The target is a polyketide cyclase / dehydrase and lipid transport protein from Actinomycetes.

Target sequence: MPQVDVVDETFVVAPPGAVAAVFADPAAWRGFWPDLRPKVYADRGDEGMRWTVTGALTGTMEVWLEPVLDGTLLHYFLRADLPGSPSPRRLHREKTRRQLAAKALAFRLKTILEDGRAPGCAP

Starting nanobody binder, numbered sequentially along the chain: QVQLVESGGGLVQSGDSLRLSCTASGRTLIGLPLGWYRQAPGKRRELVADINALGITNYADSVKGRFTISRDNTKDTVYLQMNSLKPEDTAVYYCNARDLSRGEEYWGKGTQVTVSS

Structure prediction before any mutation:
Amino acid sequence: MPQVDVVDETFVVAPPGAVAAVFADPAAWRGFWPDLRPKVYADRGDEGMRWTVTGALTGTMEVWLEPVLDGTLLHYFLRADLPGSPSPRRLHREKTRRQLAAKALAFRLKTILEDGRAPGCAP
Amino acid sequence: QVQLVESGGGLVQSGDSLRLSCTASGRTLIGLPLGWYRQAPGKRRELVADINALGITNYADSVKGRFTISRDNTKDTVYLQMNSLKPEDTAVYYCNARDLSRGEEYWGKGTQVTVSS
Repeated sequence: MPQVDVVDETFVVAPPGAVAAVFADPAAWRGFWPDLRPKVYADRGDEGMRWTVTGALTGTMEVWLEPVLDGTLLHYFLRADLPGSPSPRRLHREKTRRQLAAKALAFRLKTILEDGRAPGCAP
Repeated sequence: QVQLVESGGGLVQSGDSLRLSCTASGRTLIGLPLGWYRQAPGKRRELVADINALGITNYADSVKGRFTISRDNTKDTVYLQMNSLKPEDTAVYYCNARDLSRGEEYWGKGTQVTVSS
């Protein structure tokens, strides 16, 4: 079981293609995960993206984009470990930090993609 | 049919400002990296500025400090504010959008900018 096991699910009022386009852009990864080095191992297009990660953590990260009515249910997964033999306190702080970062990413994405759009509006 | 349409070009004098606009139809630009390119006669098309979904920008060295790219996702529009124009900025300016998740790239037909001395 990975030391850091984060799951976040957030609805975004945008089509899966618009969400996928953001995650396909490597410059966006540097904005979302400045202390990680993601490397694509599976590009699933409108269904999402899977990365191996190195840097502050080592493991895997994934987004899965589920189309739901007029938007996308964004499923985010981070399954990774801290280097060395971290204390239980450090593990707790890192898991908490990554949980909050996942929610902040989702909120930032909603801000970018829902910019004034009403539910059910054509793009 | 995705279509990008540039506007705002014209003939101006050295030192003037212009604002280019590019508006999409047929799909949203939301989530896409967007850019402005230019091509002067006898030269290859070159990047002027780009901006991604997060608002991260890049500029050619020759325009830094004078040009500003921005985007308005609610209008499916990207802008290029061009200040302190020089004769060497004379070119056809093209709007570009890339859908990296699908490997697709869209170009406008261009708008002429001519800067007289």

All structures and binding effects described here are computed predictions, not measurements.

## Mutant 1: Ile56Leu

Binder Ile56, in CDR2, only grazes target Ala27. With Ile56Leu, the binder is predicted to bind about as strongly as the parent sequence, meaning the best design so far. Leucine makes the same marginal contact, so moving the side-chain branch appears to matter little. The replacement is not retained.

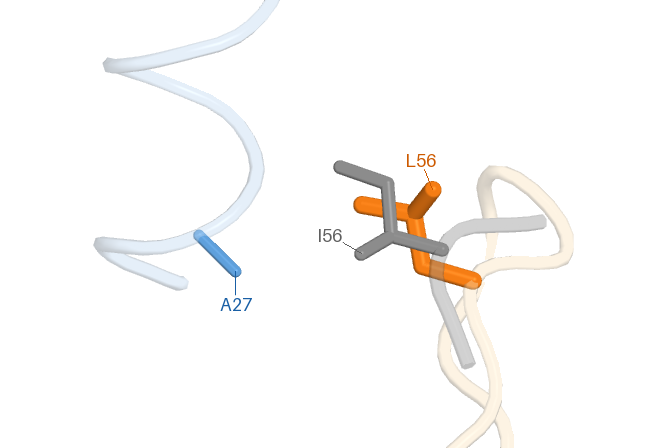
Ile56Leu beside target Ala27, with the old side chain in gray, the new one in orange and the target in blue. Here and below, any dashes link polar atoms that lie close in one sampled model; the text goes by what most predictions agree on, which may be fewer bonds.

## Mutant 2: Ser101Arg

Binder Ser101, in CDR3, rests against target Ala20. Under Ser101Arg, the predicted affinity moves downward. Arginine contacts target Ala20 and Ala24 and forms a salt bridge with Asp46, so the contacts alone do not explain the loss. Ordering a long side chain next to binder Arg102, which already pairs with that aspartate, may cost more than it returns. Serine stays.

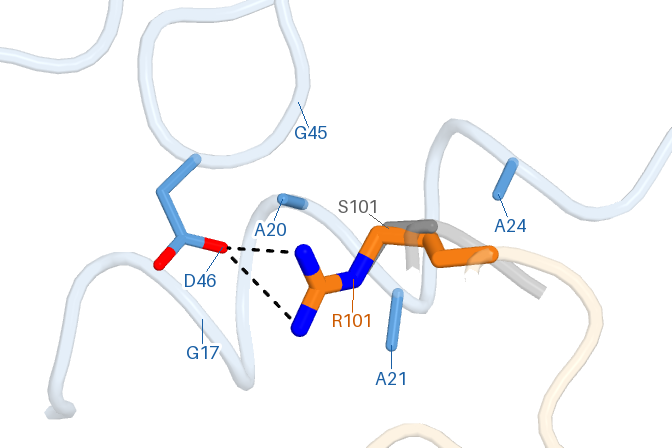
Ser101Arg with target Ala20, Ala24 and Asp46.

## Mutant 3: Asn52Arg

Binder Asn52, in CDR2, hydrogen bonds to target Asp25. For Asn52Arg, modelled binding deteriorates sharply relative to the parent sequence. The mutant cannot be placed reliably on the target and is discarded. Although arginine complements aspartate in charge, its length may be hard to accommodate in this setting.

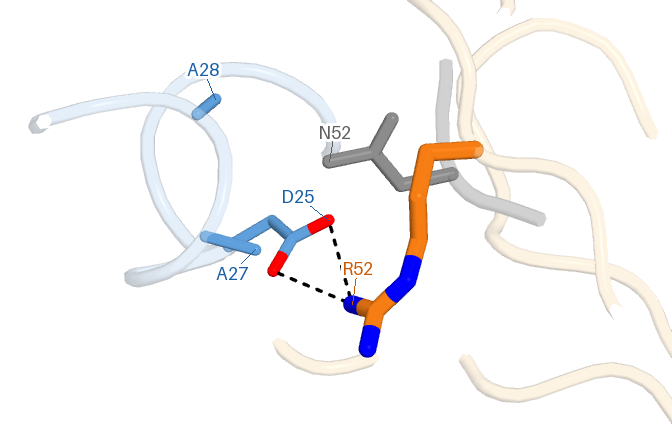
Asn52Arg with target Asp25, Ala27 and Ala28.

## Mutant 4: Pro33Ile + Asp99Tyr + Arg102Ala

Binder Pro33 in CDR1 and Asp99 in CDR3 lightly contact target Asp25 and Ala21, respectively, while Arg102 in CDR3 forms a salt bridge with target Asp46. The triple mutant is predicted to bind far more weakly than the parent sequence and is dropped. Its binding geometry is uncertain. Alanine cannot keep the salt bridge, and the larger isoleucine and tyrosine may crowd the interface, but these effects cannot be separated.

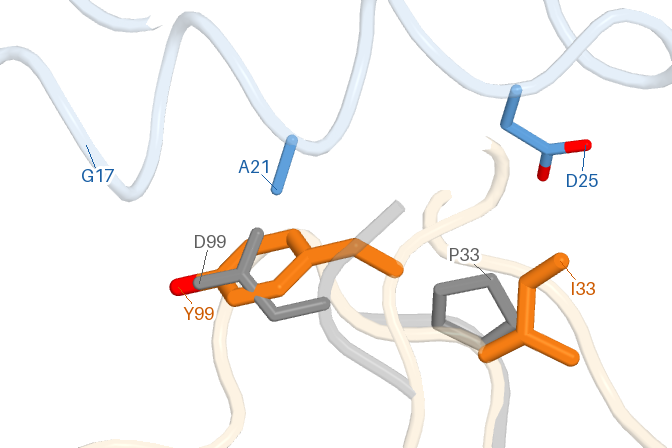
Asp99Tyr and Pro33Ile, laid onto the parent pose, with target Gly17, Ala21 and Asp25.

## Mutant 5: Arg102Lys

This replacement alters only binder Arg102, the partner of target Asp46. Under Arg102Lys, the computed affinity hardly moves. Lysine preserves the salt bridge, suggesting that either positive side chain can serve here. The parent sequence keeps arginine.

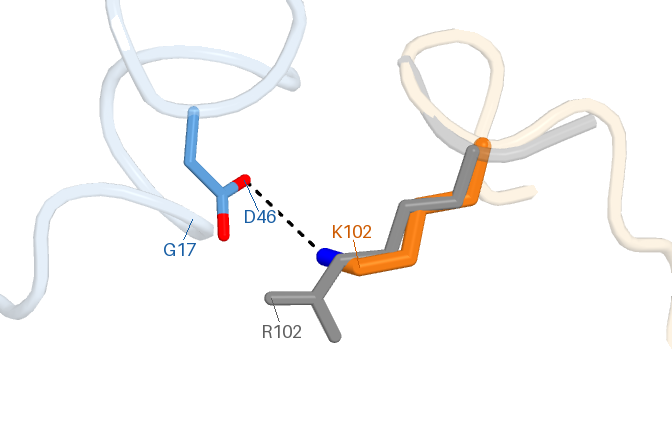
Arg102Lys with target Gly17 and Asp46.

## Mutant 6: Gly31Glu + Asn52Tyr + Asp99Asn

Binder Gly31, in CDR1, lies just within reach of target Ala18, Ala21, Val22 and Leu113. Binder Asn52 hydrogen bonds to target Asp25, and binder Asp99 skims target Ala21. With the three replacements, predicted binding deteriorates greatly. No dependable complex emerges, and the mutant is set aside. Glutamate would bring a charge into nonpolar surroundings and tyrosine would put a large ring in place of a compact amide, although no single replacement can be blamed.

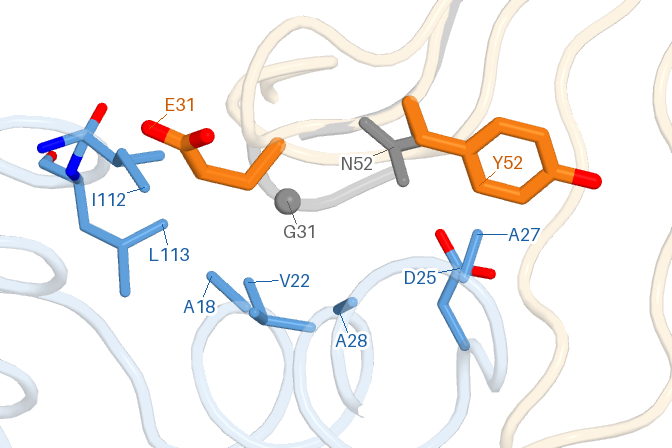
Gly31Glu and Asn52Tyr, laid onto the parent pose, with target Ala18, Val22, Asp25 and Leu113.

## Mutant 7: Thr28Ile

Binder Thr28, in CDR1, has no consistent contact with the target. The Thr28Ile mutant is expected to bind about as strongly as the parent sequence. Isoleucine just reaches target Cys121, probably burying too little surface for its hydrophobicity to help. Threonine is kept.

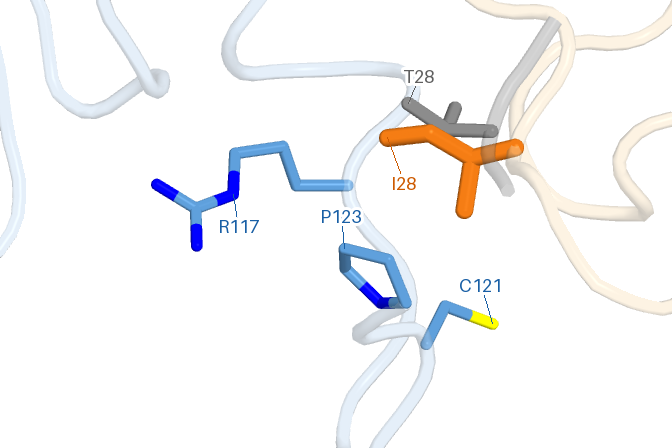
Thr28Ile with target Arg117, Cys121 and Pro123.

## Mutant 8: Gly31Ala

Binder Gly31 sits loosely against target Ala18, Ala21, Val22 and Leu113. Under Gly31Ala, the predicted affinity moves upward. Alanine settles against target Ala18, and its methyl group probably fills a small gap on this nonpolar helical surface. It may also reduce the flexibility of CDR1. This mutant becomes the parent sequence.

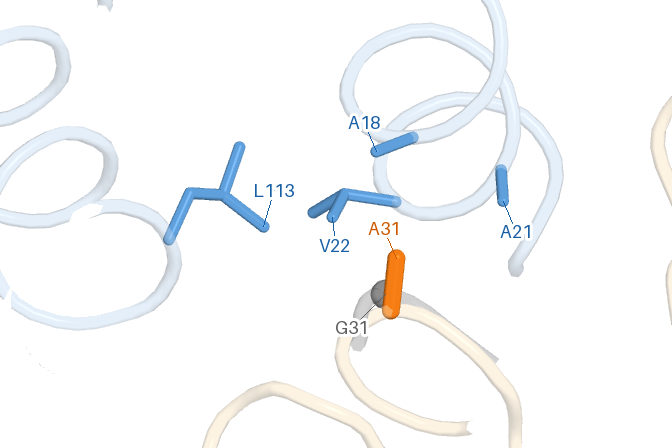
Gly31Ala with target Ala18, Ala21, Val22 and Leu113.

## Mutant 9: Ile30Leu + Asn52Ser + Leu100Ile

Binder Ile30 in CDR1 contacts target Leu113 and Gly116, Asn52 bonds to target Asp25, and Leu100 in CDR3 lies against target Ala24 and Asp25. Relative to the new parent sequence, modelled binding of this combination deteriorates markedly. Ile100 keeps both partners, but Leu30 loses target Leu113, and Ser52 only brushes target Asp25 and Ala27. Serine may be too short to maintain the hydrogen bond, though its effect is not isolated. None of the replacements is kept.

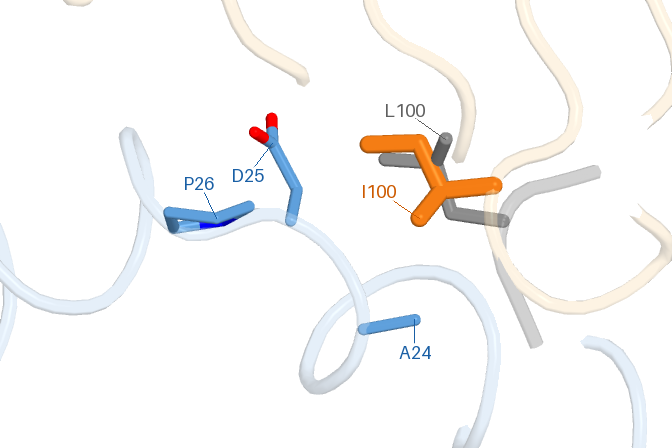
Leu100Ile with target Ala24, Asp25 and Pro26.

## Mutant 10: Leu54Val

Binder Leu54, in CDR2, nestles among target Ala28, Phe32, Arg108 and Ile112. The Leu54Val mutant is predicted to bind more weakly than the parent sequence. Valine no longer reaches target Arg108, although the other contacts survive. The extra length of leucine likely fills this largely hydrophobic patch more completely, and leucine remains.

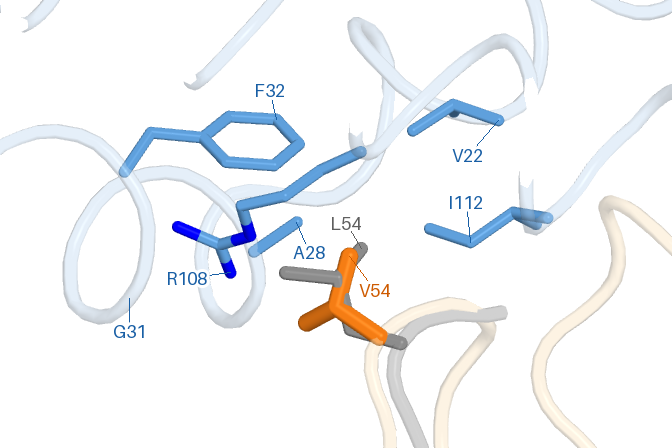
Leu54Val with target Ala28, Phe32, Arg108 and Ile112.

## Mutant 11: Ile30Gly + Asn52Arg + Ser101His

In the parent sequence, Ile30 meets target Leu113 and Gly116, Asn52 bonds to target Asp25, and Ser101 contacts target Ala20. Under these replacements, the computed affinity moves downward, and the mutant is not retained.

Here Arg52 forms a salt bridge with target Asp25. His101 spreads over target Gly17, Ala20, Ala21, Gly45 and Asp46, hydrogen bonding to the last, while Gly30 merely grazes target Ile112. Elsewhere, binder Ile56 gains target Ala28 and Gly31, but binder Ala31 loses target Ala18 and binder Leu54 loses target Ala28. The binder seems to shift, giving up nonpolar packing that the new interactions do not repay.

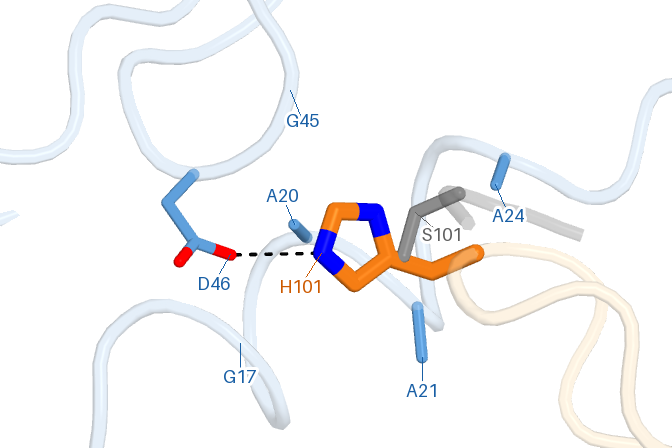
Ser101His with target Gly17, Ala20, Ala21, Gly45 and Asp46.

## Mutant 12: Ala31Trp

Binder Ala31 holds its methyl group against target Ala18. For Ala31Trp, predicted binding deteriorates severely. The mutant has no well-defined placement and is discarded. A space that suits a methyl group is probably much too small for an indole ring.

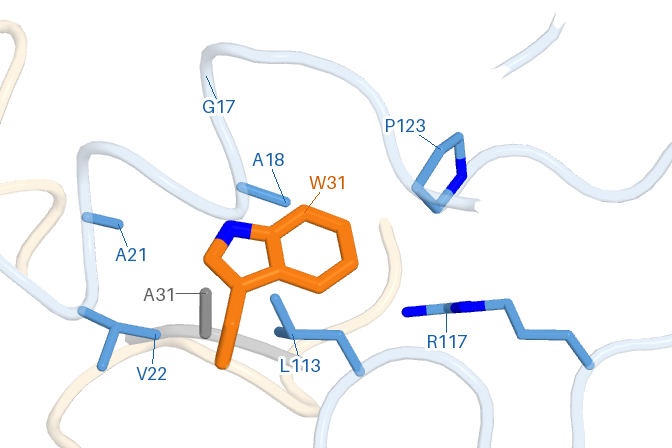
Ala31Trp with target Ala18, Ala21, Val22 and Leu113.

## Mutant 13: Ser101Glu

Binder Ser101 contacts target Ala20. With Ser101Glu, the binder is predicted to bind about as strongly as the parent sequence. Glutamate keeps that contact and hydrogen bonds to the backbone of target Asp46, but also brings its negative charge close to that of the aspartate. The attraction and repulsion may roughly cancel. The parent sequence is unchanged.

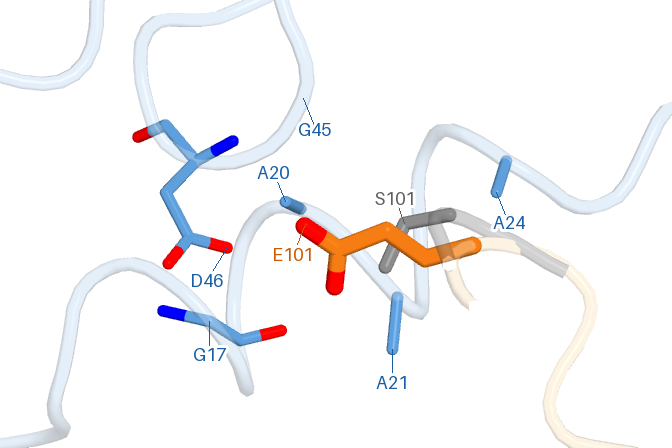
Ser101Glu with target Ala20, Gly45 and Asp46.

## Mutant 14: Ala31Gly + Ser101Arg + Arg102Lys

Binder Ala31 and Ser101 rest on target Ala18 and Ala20, respectively, and binder Arg102 pairs with target Asp46. Under this combination, the modelled affinity moves steeply downward. Binder Gly31 makes only faint contacts. Arg101 lies against target Ala20 and Ala21 and takes over the salt bridge, leaving Lys102 without a stable partner. The loss agrees with the single mutants at positions 31 and 101, and the adjacent positive residues may compete for one aspartate. The mutant is dropped.

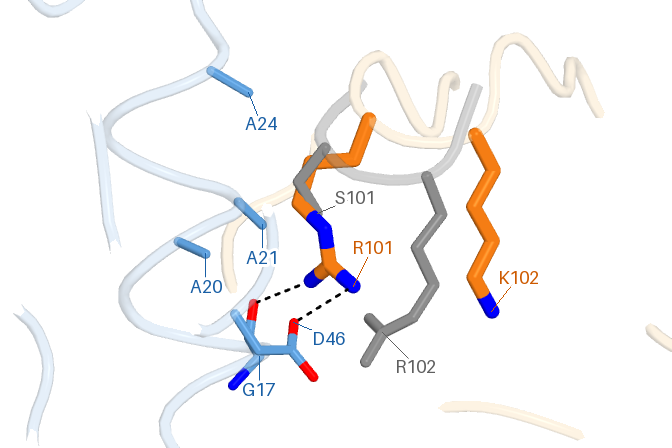
Ser101Arg and Arg102Lys with target Ala20, Ala21 and Asp46.

## Mutant 15: Ala31Val + Asn52Lys + Ala53Leu

Binder Ala31 contacts target Ala18, Asn52 bonds to target Asp25, and Ala53 in CDR2 lightly touches target Val22 and Ile112. Relative to the parent sequence, predicted binding of the triple mutant deteriorates greatly. Its contacts cannot be assigned reliably. Every replacement enlarges a side chain facing the target, so crowding is plausible, but its source is unresolved. None is carried forward.

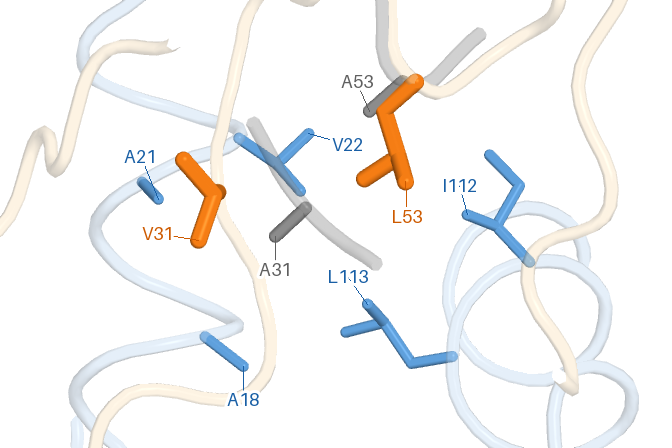
Ala31Val and Ala53Leu, laid onto the parent pose, with target Ala18, Val22 and Ile112.

## Mutant 16: Asn52Lys

Only binder Asn52, the hydrogen-bond partner of target Asp25, changes here. The Asn52Lys mutant is predicted to bind far more weakly than the parent sequence. Again no trustworthy complex results, so this replacement alone could account for the preceding loss. As with arginine, an opposite charge apparently cannot substitute for the fit of a short amide. Asparagine stays.

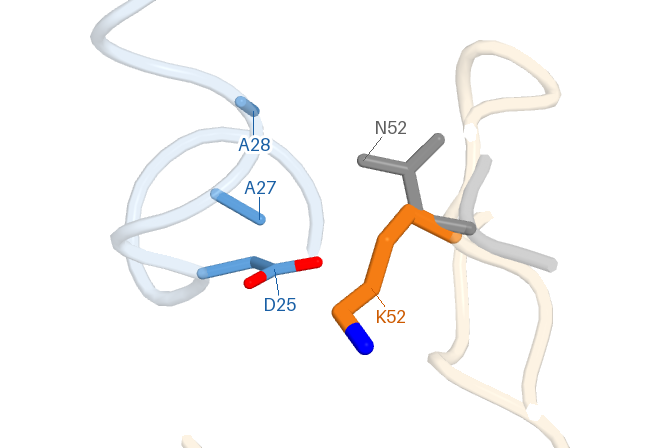
Asn52Lys with target Asp25, Ala27 and Ala28.

## Mutant 17: Ser101Asn

Binder Ser101 still leans on target Ala20. Under Ser101Asn, the predicted affinity moves sharply upward. Asparagine fits against target Ala20, Ala21 and Gly45 and hydrogen bonds to Asp46. Its neutral amide appears long enough to engage both the target helix and the nearby aspartate, without the repulsion of glutamate or the bulk of arginine. This mutant, which also carries Gly31Ala, becomes the parent sequence.

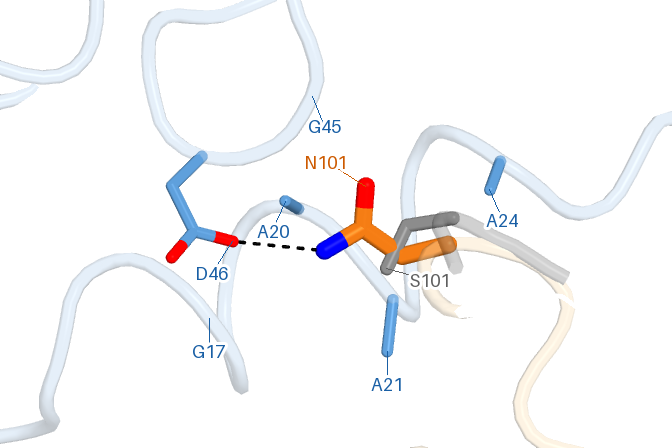
Ser101Asn with target Ala20, Ala21, Gly45 and Asp46.

## Mutant 18: Leu100Ile

Binder Leu100 lies across target Ala24 and Asp25. For Leu100Ile, computed binding persists essentially unchanged. Isoleucine keeps both contacts, although neighbouring Asn101 loses its packing against target Ala21. Either isomer seems acceptable, which suggests that the loss in mutant 9 arises mainly from its other replacements. Leucine is kept.

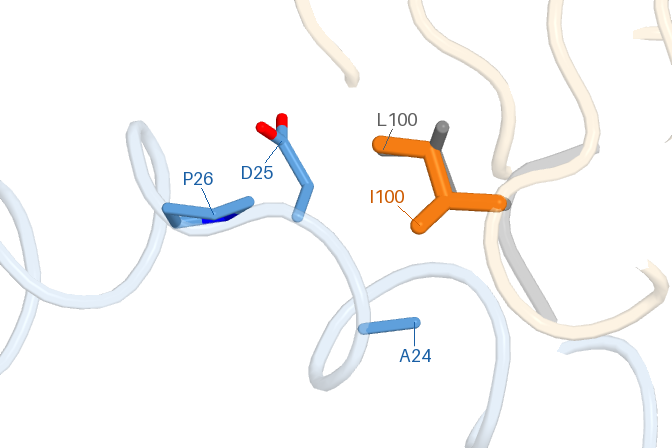
Leu100Ile with target Ala24, Asp25 and Pro26.

## Mutant 19: Ile30Ala + Pro33Val + Ile56Tyr

In the current parent sequence, Ile30 contacts target Leu113, Pro33 rests on target Asp25, and Ile56 skims target Ala27 and Gly31. The triple mutant is predicted to bind more strongly than the parent sequence. Ala30 still meets target Leu113, Val33 only brushes target Asp25, and Tyr56 lies against target Gly31. A helical glycine leaves room for an aromatic ring to approach the backbone, which may explain the gain, but no mutant isolates the tyrosine. All three replacements are retained.

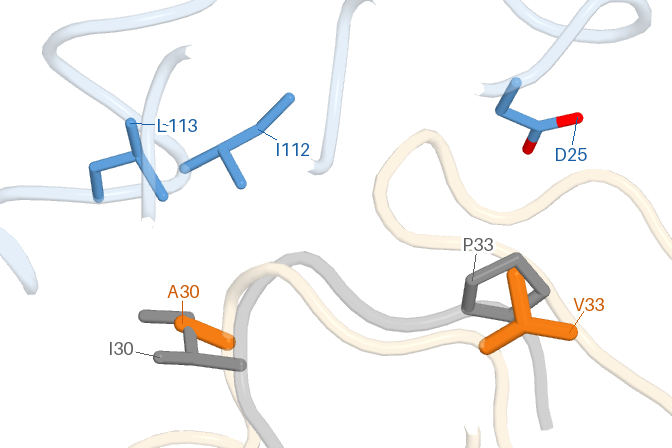
Ile30Ala and Pro33Val with target Asp25, Ile112 and Leu113.

## Final design and target preferences

Mutant 19 is the best design overall. It carries Ile30Ala + Gly31Ala + Pro33Val + Ile56Tyr + Ser101Asn and is predicted to bind far more strongly than the starting nanobody, with a confidently modelled interface.

Final sequence: QVQLVESGGGLVQSGDSLRLSCTASGRTLAALVLGWYRQAPGKRRELVADINALGYTNYADSVKGRFTISRDNTKDTVYLQMNSLKPEDTAVYYCNARDLNRGEEYWGKGTQVTVSS

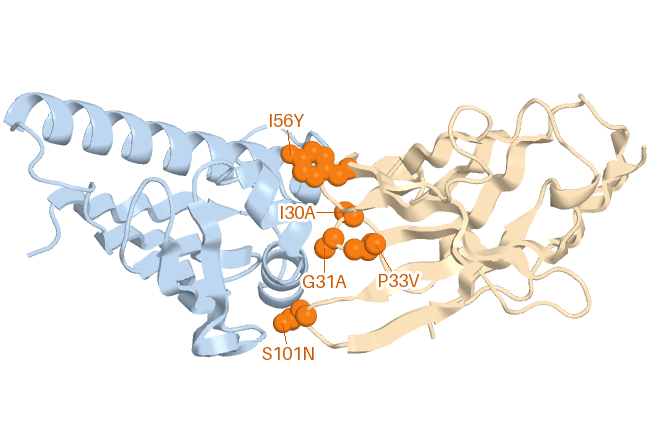
The final complex, with the target in pale blue, the binder in pale orange and the side chains that differ from the start as orange spheres.

The predictions favor closely fitted packing against the target's helices. Binder position 31 prefers alanine against target Ala18, and position 54 prefers leucine to valine in the patch formed by target Ala28, Phe32, Arg108 and Ile112. Position 100 accepts leucine or isoleucine over target Ala24 and Asp25. Binder Ala30, Val33 and Tyr56 are favored as a set, with the alanine against target Leu113 and the tyrosine against target Gly31.

Two aspartates in target loops provide the polar anchors. Target Asp25 is best served by asparagine at binder position 52. Target Asp46 is best served by asparagine at binder position 101 together with a positive residue at 102, where arginine is retained and lysine appears equivalent in the starting design.

The predictions argue against glycine or a bulky residue such as tryptophan at binder position 31, long basic residues at 52, a shorter side chain at 54, and arginine at 101. Beyond the existing salt bridge, they favor compact, neutral hydrogen-bond donors over additional positive charge near the target's aspartates.